Scientist: The target is a TonB C-terminal domain-containing protein from Flavobacteriaceae.

Target sequence: MRKLIALLIIGFQFQFGFSQITEIENLIVQDTIVAPIPVIVDASYKGGINNFYNYVSNNFNYNNLKKSDVTEEFKNRDIMTIYVQFSINEEGKPVDFKPMNLTEENTFYTETVRVISSSKWKPATKDGVVFNQEFRIPIQAYIRDFIE

Starting binder: MKEEDKKELRKDLENLVRKYYAKVKEKGKKITKEEFMEFHFDWYEIYEKYKDKEGAPQILFNYFDVASELLKGLISFEEFEKKFNEIFDKYSQ

Co-folded model of the target and the binder:
């Protein structure tokens, strides 16, 4: 639950839209029927987000990476994070990939997209109706041993 | 980046890493997966606050890596401070 909330910034804004202050009182009434708060069920990976990270870890292939993509800035680092934005569509497929923290695509990003794009998710619903839900997920590669 | 924004961003990032490092130090253990997700949520709030300030995204993404190394027990706090200062100085100009 908390993990998906952080990853759903756009969904977070939607949630805030329903918490507006109303200042009625009244008078006339403009009797607006207060709409029920919609029931949002976030898109999910079978077994939850921890199982998704295990899936990524188990399928991430360091042989697909180019050592030259570890730039000088990272030579003394243990971790390189690929921050990826994508959506889970109404069919439960990851689509619309964009990197957040890269100015250019590299093999670390390409491998991350390959692994995530092969996963299958349960789509998000709003009052039982499926919708396209956006995620931003940090994927951390442990790079020390790779750059030997 | 303006000097006021530099001071505020540094303070926010120092407070953030100290909050989660205190948890690790108190327990004598590495950060849990749940605590790391909380760290990530708190980090993202700071990112949203500063993402349009010149140099701040670079500081924030590099900070995330080095703070992760600290909280996962891969480097010492002294090593974190050195790397964080280098990152901040490089990108806050």
């Amino acid at each position: 639950m908390r993990k998906l909330i952080a990853l759903l910034i756009i969904g977070f804004q939607f949630q805030f839209g329903f918490s507006q202050i109303t200042e009625i009182e009244n008078l006339i009434v403009q009797d607006t029927i207060v709409a029920p708060i919609p029931v949002i069920v976030d898109a999910s990976y079978k077994g939850g987000i921890n199982n998704f990270y295990n899936y990524v870890s188990n399928n991430f292939n360091y042989n697909n990476l180019k050592k030259s993509d570890v730039t000088e800035e990272f030579k003394n680092r243990d971790i390189m994070t690929i921050y990826v934005q994508f959506s889970i569509n109404e069919e439960g497929k990851p689509v619309d990939f964009k990197p957040m923290n890269l100015t250019e695509e590299n093999t670390f990003y390409t491998e991350t997209v390959r692994v995530i794009s092969s996963s299958k998710w349960k789509p998000a619903t709003k009052d039982g109706v499926v919708f396209n839900q956006e995620f931003r997920i940090p994927i951390q590669a442990y790079i020390r041993d790779f750059i030997e | 980046m303006k000097e006021e924004d530099k001071k505020e961003l540094r303070k926010d990032l120092e407070n953030l890493v100290r909050k989660y490092y205190a948890k690790v130090k108190e327990k004598g253990k590495k950060i849990t997966k749940e605590e790391f997700m909380e760290f990530h949520f708190d980090w993202y709030e700071i990112y949203e606050k500063y993402k349009d300030k010149e140099g701040a995204p670079q500081i924030l993404f590099n900070y995330f890596d080095v703070a992760s190394e600290l909280l996962k027990g891969l480097i010492s706090f002294e090593e974190f401070e050195k790397k964080f200062n280098e990152i901040f100085d490089k990108y806050s100009q």

Colleague: All structures and outcomes here are computed by a structural model, so they are plausible but unmeasured.

Scientist: Binder E69, on helix 3, lies against target R77, D78 and I79, hydrogen bonding to the backbone of the latter two. Binder I87 grazes R77. Does E69D/I87Y make this a better binder?

Colleague: No, it is predicted to be much worse, with no reliable pose. The shorter aspartate may not reach that backbone, or tyrosine may crowd its surroundings.

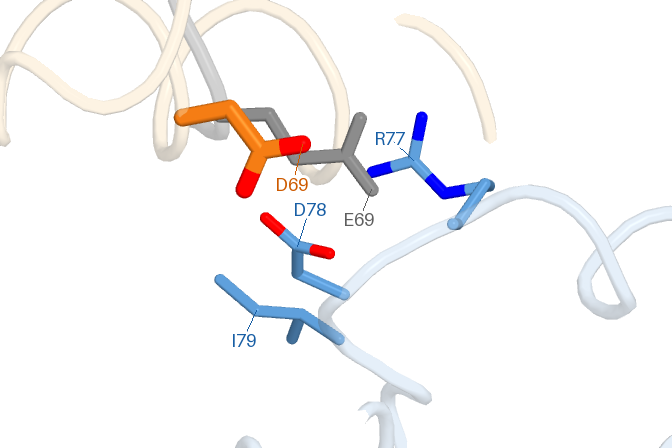
E69D beside target R77, D78 and I79, with the old side chain gray, the new one orange and target residues blue. Each close-up shows one of several predicted models, with close polar atoms joined by dashes; only those that persist from model to model count as bonds in the text.

Scientist: On binder helix 2, K33 brushes target N50 and N54, and M37 brushes Y53. What happens to binding with K33H/M37F?

Colleague: Predicted binding improves, and this becomes the incumbent. H33 hydrogen bonds to target N50 and rests against Y53, while F37 meets I49, Y53 and I137. Binder F36 also gains target Y53 and P138, and binder H40 bonds to target R136's backbone. The rings probably cover this patch better than flexible chains, though I can't divide the credit.

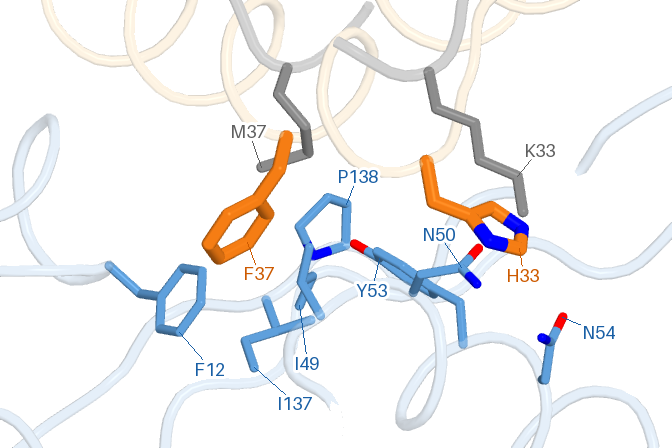
K33H/M37F with target I49, N50, Y53 and I137.

Scientist: Binder D65 forms a salt bridge with target R77 and hydrogen bonds to T81's side chain and backbone. Binder K19 makes no lasting contact. Is binding preserved, improved or reduced following K19E/D65Y?

Colleague: Sharply reduced, in the prediction. E19 stays out of contact, and Y65 lies against target E73, F74 and T81 without the old polar bonds. Those probably need a compact carboxylate.

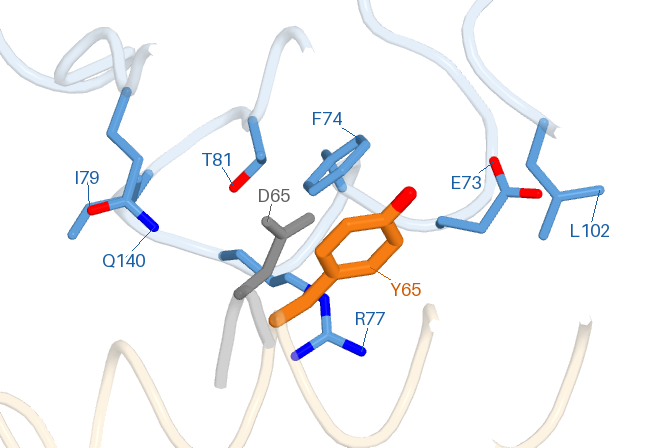
D65Y with target E73, F74, R77 and T81.

Scientist: Binder Y44 touches target M100 and hydrogen bonds to R136, while binder K90 is off the interface. Does Y44K/K90F give a better binder?

Colleague: No, the model makes it far worse. Neither new residue holds the target, and binder H40 loses its bond to R136's backbone. Lysine's positive charge may be unwelcome beside that arginine.

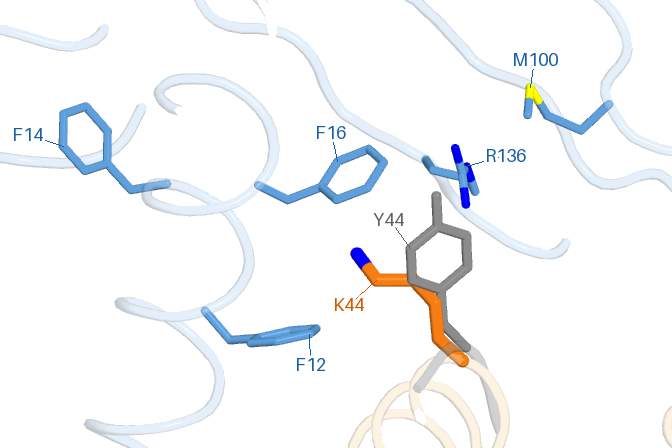
Y44K with target M100 and R136.

Scientist: Binder E34 skims target I49 and N50, and binder F61 sits against Y83, M100 and N101. What happens with E34A/F61Y?

Colleague: Predicted binding gets much weaker, and no convincing pose emerges. The added hydroxyl might fit poorly, but I can't separate that from losing the glutamate.

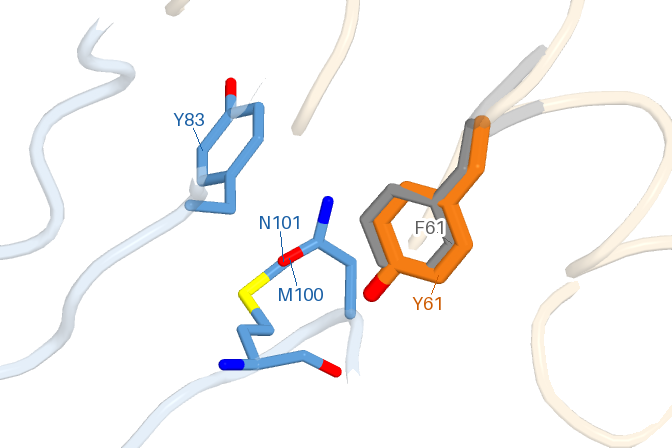
F61Y laid onto the incumbent's pose, with target Y83, M100 and N101.

Scientist: Binder H33 engages target N50 and Y53, and binder F37 covers I49, Y53 and I137. How does binding fare following H33E/F37M?

Colleague: It is predicted to fall steeply, with no dependable placement. Both rings around target Y53 are gone, which may explain it, although the starting design docks without them.

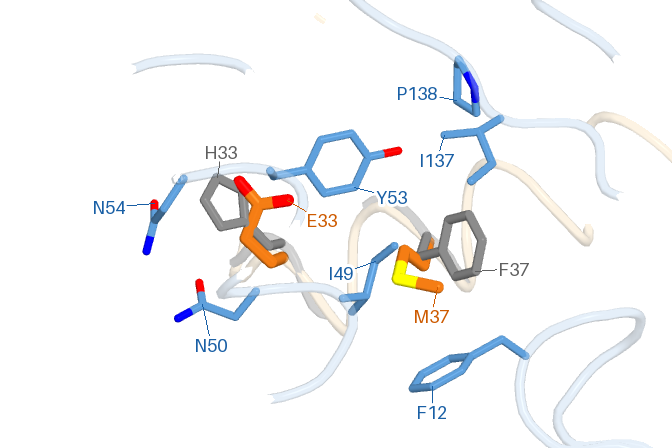
H33E/F37M laid onto the incumbent's pose, with target I49, N50, Y53 and I137.

Scientist: Binder W43 leans on target Y83, and binder E69 holds the backbone of D78 and I79. Is W43I/E69M a better binder?

Colleague: No, a far worse one by prediction. I43 makes no stable contact, and binder H40 lets go of target Y83 and R136's backbone. M69 still touches the target's R77 to I79 stretch but cannot replace the hydrogen bonds. Either mutation could be responsible.

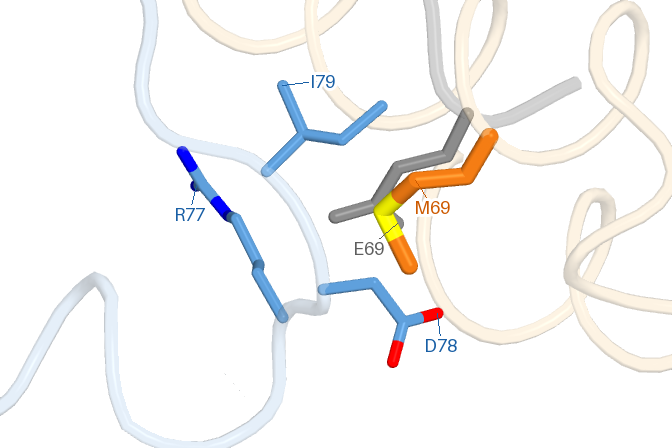
E69M with target R77, D78 and I79.

Scientist: What happens with H33R/F61A, which replaces the binder's histidine at target N50 and Y53 and its phenylalanine at Y83, M100 and N101?

Colleague: Modelled binding weakens greatly, and the pose is uncertain. Arginine may suit that patch poorly and alanine offers less packing, but their effects are entangled.

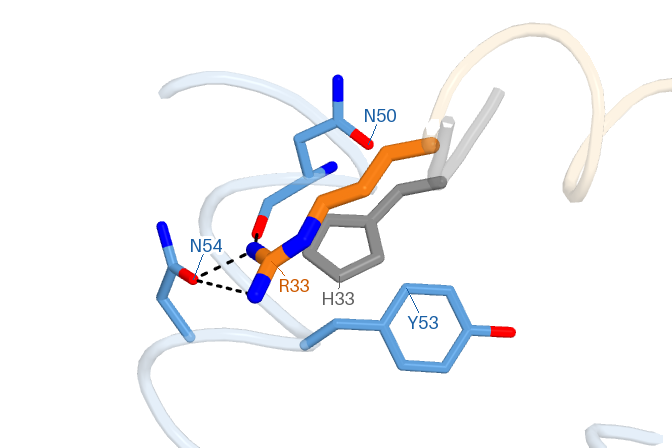
H33R with target N50, Y53 and N54.

Scientist: Binder Y44 contacts target M100 and R136, and binder I87 just reaches R77. Is binding preserved, improved or reduced following Y44E/I87V?

Colleague: Preserved, the model says, so the incumbent stays. V87 still grazes target R77. E44 gives up M100 but forms a salt bridge with R136, as does binder E48. Alongside the lysine design, this suggests position 44 needs a partner for arginine more than a ring.

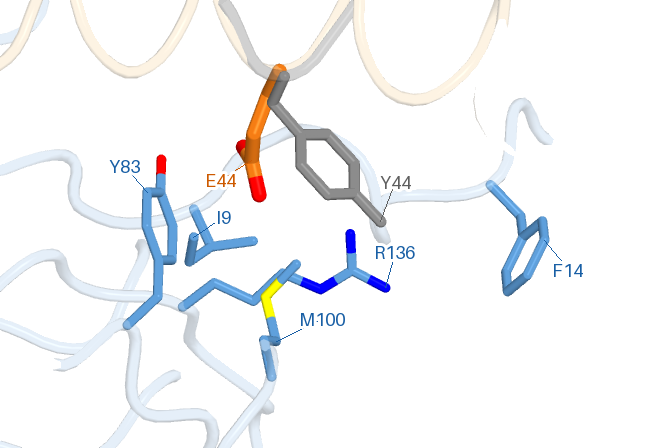
Y44E with target Y83, M100 and R136.

Scientist: Binder E38 has no regular target partner, while F61 has Y83, M100 and N101. Does E38Y/F61S make a better binder?

Colleague: No, it's predicted to be about the same. Y38 stays clear, S61 only brushes target Y83 and L102, and binder H40 loses Y83. New contacts from binder Y47 to target N101 and binder Q58 to target L102 may compensate. So F61's ring appears dispensable, at least here.

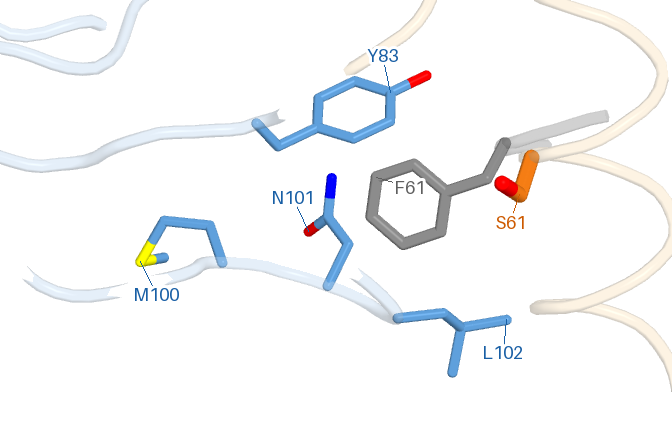
F61S with target Y83, M100, N101 and L102.

Scientist: Binder L74, in a loop, nestles against target D78, I79 and Y142, and binder E34 skims I49 and N50. What happens with E34L/L74R?

Colleague: Predicted binding gets far weaker, and the binder docks differently. R74 has no lasting contact, and L34 grazes target D42. A charged chain probably replaces leucine poorly against I79 and Y142, though E34L may contribute.

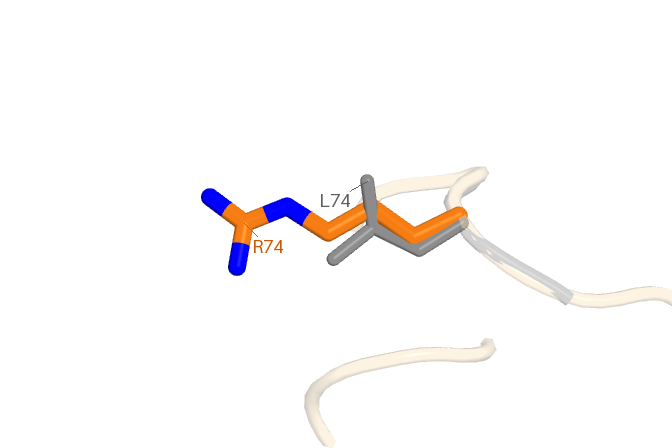
L74R with the incumbent laid onto the variant's pose, and no target residue near enough to draw.

Scientist: Binder F61 touches target Y83, M100 and N101, and binder F64 touches T81, Y83 and P138. Where does F61L/F64M leave binding?

Colleague: Greatly reduced, as computed. L61 touches target Y83 and L102, M64 keeps only T81, and binder H40's bond to R136's backbone goes. Since serine is tolerated at 61, I suspect the lost ring at 64, though nothing isolates it.

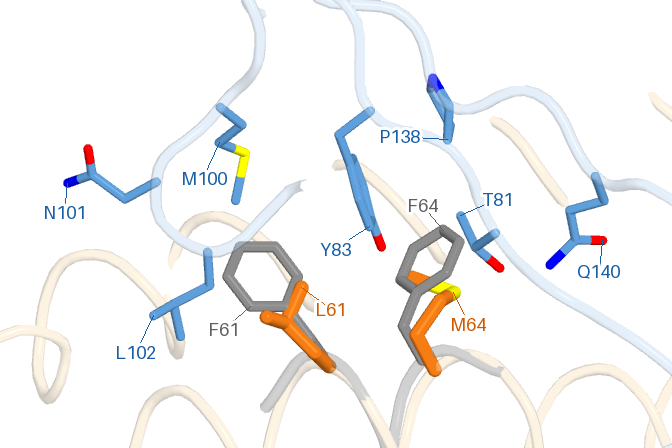
F61L/F64M with target T81, Y83, L102 and P138.

Scientist: Binder E34 lies at the fringe of target I49 and N50, and binder Y47 rests on M100. Does E34N/Y47F improve the binder?

Colleague: No, it is expected to be much worse. The pose shifts, leaving N34 unengaged and F47 against target E73. The old contacts don't explain so large an effect.

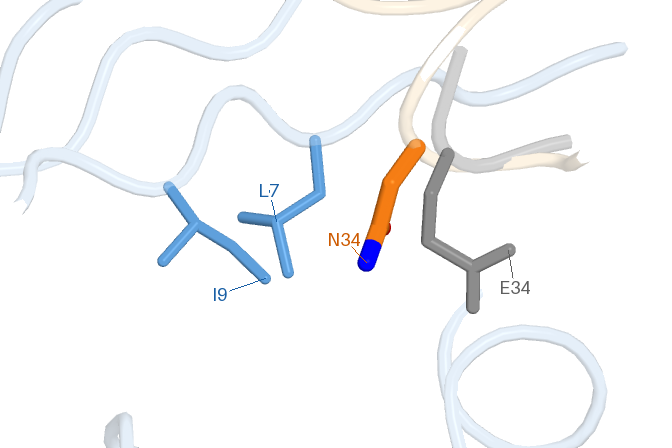
E34N with the incumbent laid onto the variant's pose, showing target L7 and I9.

Scientist: Binder S68, on helix 3, hydrogen bonds to target Q140, and binder T32 sits in a loop out of contact. What happens with T32D/S68T?

Colleague: Predicted binding improves, making this the incumbent. T68 keeps the bond, D32 stays out of contact, and binder F37 loses target I137. The contacts don't explain the gain. Threonine may hold its hydroxyl more firmly, or aspartate may stabilize the start of helix 2.

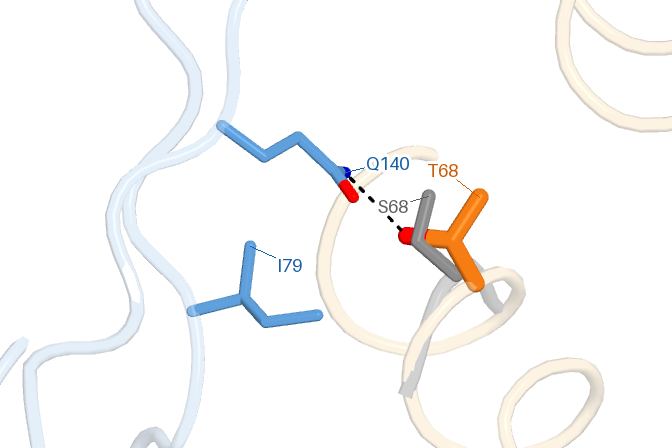
S68T with target I79 and Q140.

Scientist: Binder F37 covers target I49 and Y53, and binder K72 hydrogen bonds to Q140 and Y142. Is binding preserved, improved or reduced following F37M/K72M?

Colleague: Heavily reduced, in the model. M37 keeps both partners, but binder F36 loses target Y53. M72 merely touches target Y142, and binder T68's bond to Q140 disappears too. Stripping Q140 of these polar partners is a plausible cause.

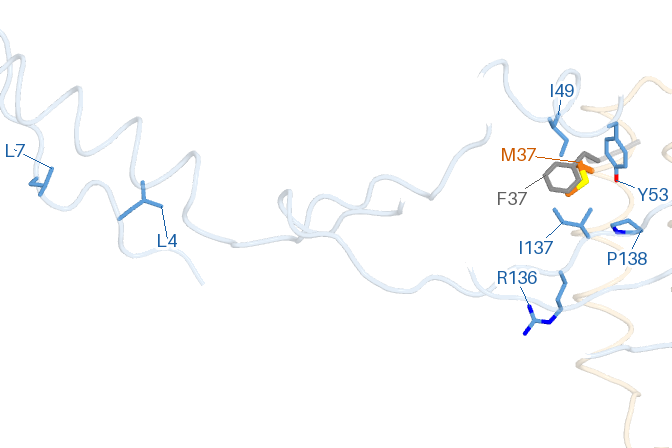
F37M with target I49, Y53 and I137.

Scientist: Binder D65 bonds to target R77 and T81, and binder V66 leans on R77. Is D65G/V66F a better binder?

Colleague: No, the prediction is far worse. F66 still touches target R77, but G65 hardly reaches T81, and binder Y91 loses target E73. As with tyrosine at 65, the missing carboxylate is a likely cause, and glycine may also loosen the helix.

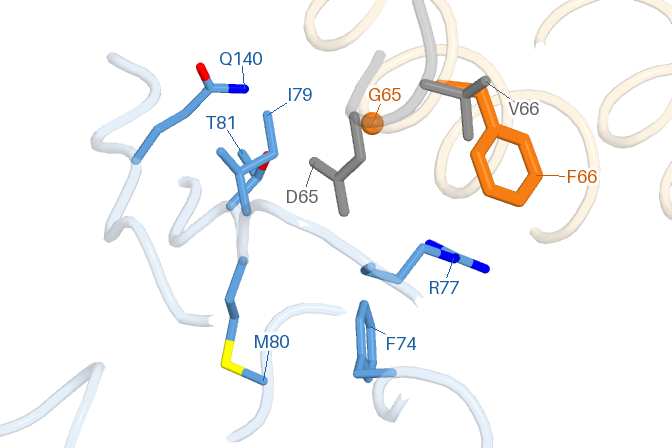
D65G/V66F with target R77, I79 and T81.

Scientist: Binder F36 spans target Y53, P138 and Q140, and binder F61 meets Y83, M100 and N101. What happens with F36H/F61Y?

Colleague: Computed binding gets much weaker, in a different pose. H36 loses its hold, while Y61 moves against target E73, F74 and R77 and bonds to N101. Histidine may be too polar for 36, but both designs with Y61 fare badly, so the blame is uncertain.

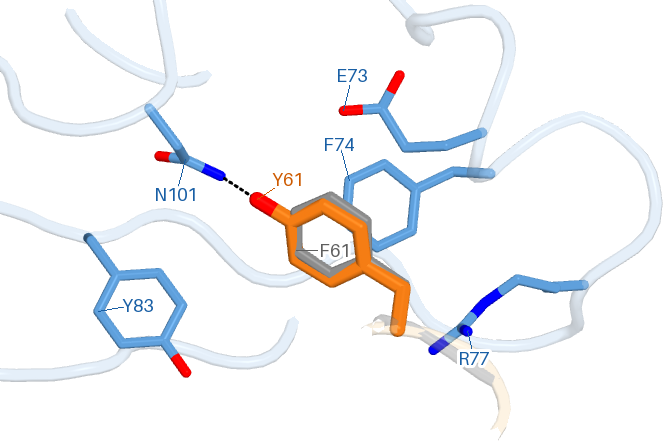
F61Y with the incumbent laid onto the variant's pose, showing target E73, F74, R77 and N101.

Scientist: Binder F41 has no consistent contact, and K83, on binder helix 4, hydrogen bonds to target N76's backbone. How does binding fare following F41V/K83E?

Colleague: It is predicted to be preserved, and the incumbent stands. Neither new residue engages the target, and binder N62 loses its bond to target E73. Both lost bonds seem expendable.

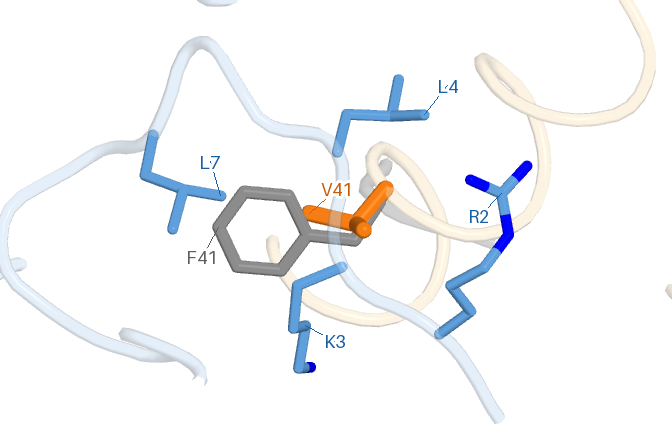
F41V with target R2, K3, L4 and L7.

Scientist: Which design is best overall?

Colleague: The one carrying T32D/K33H/M37F/S68T, predicted to bind far better than the start, with a confidently modelled interface.

Its sequence: MKEEDKKELRKDLENLVRKYYAKVKEKGKKIDHEEFFEFHFDWYEIYEKYKDKEGAPQILFNYFDVATELLKGLISFEEFEKKFNEIFDKYSQ

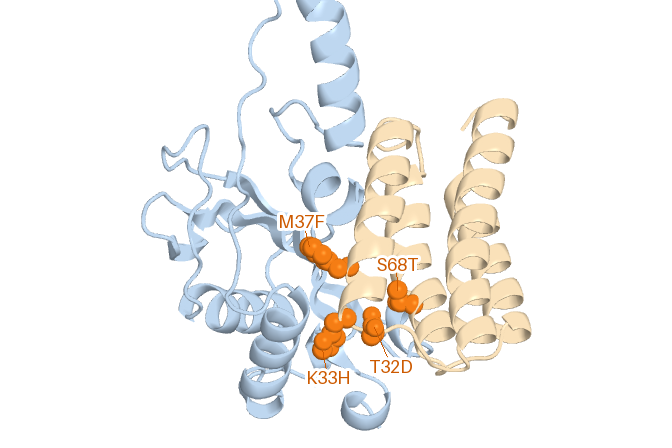
The final complex, with the target pale blue, the binder pale orange and side chains that differ from the start as orange spheres.

Scientist: What does this target want from a binder?

Colleague: The predictions favor rings on binder helix 2, with H33, F36 and F37 around target Y53, and H40 and W43 beside Y83. Position 44 takes tyrosine or glutamate facing target R136. On helix 3, they favor F64 against target Y83 and P138, aspartate at 65 for R77 and T81, and glutamate at 69 for the backbone of D78 and I79. Binder T68 and K72 supply hydrogen bonds to target Q140, and L74 gives nonpolar cover to I79 and Y142.

They disfavor lysine at 44, tyrosine at 61, arginine at 74, and losing the polar bonds at 65, 69 or 72. Every design replacing binder E34 also fares badly, for unclear reasons, while positions 38, 41 and 83 look more forgiving. Because the mutations come in pairs, each single-position preference remains an inference.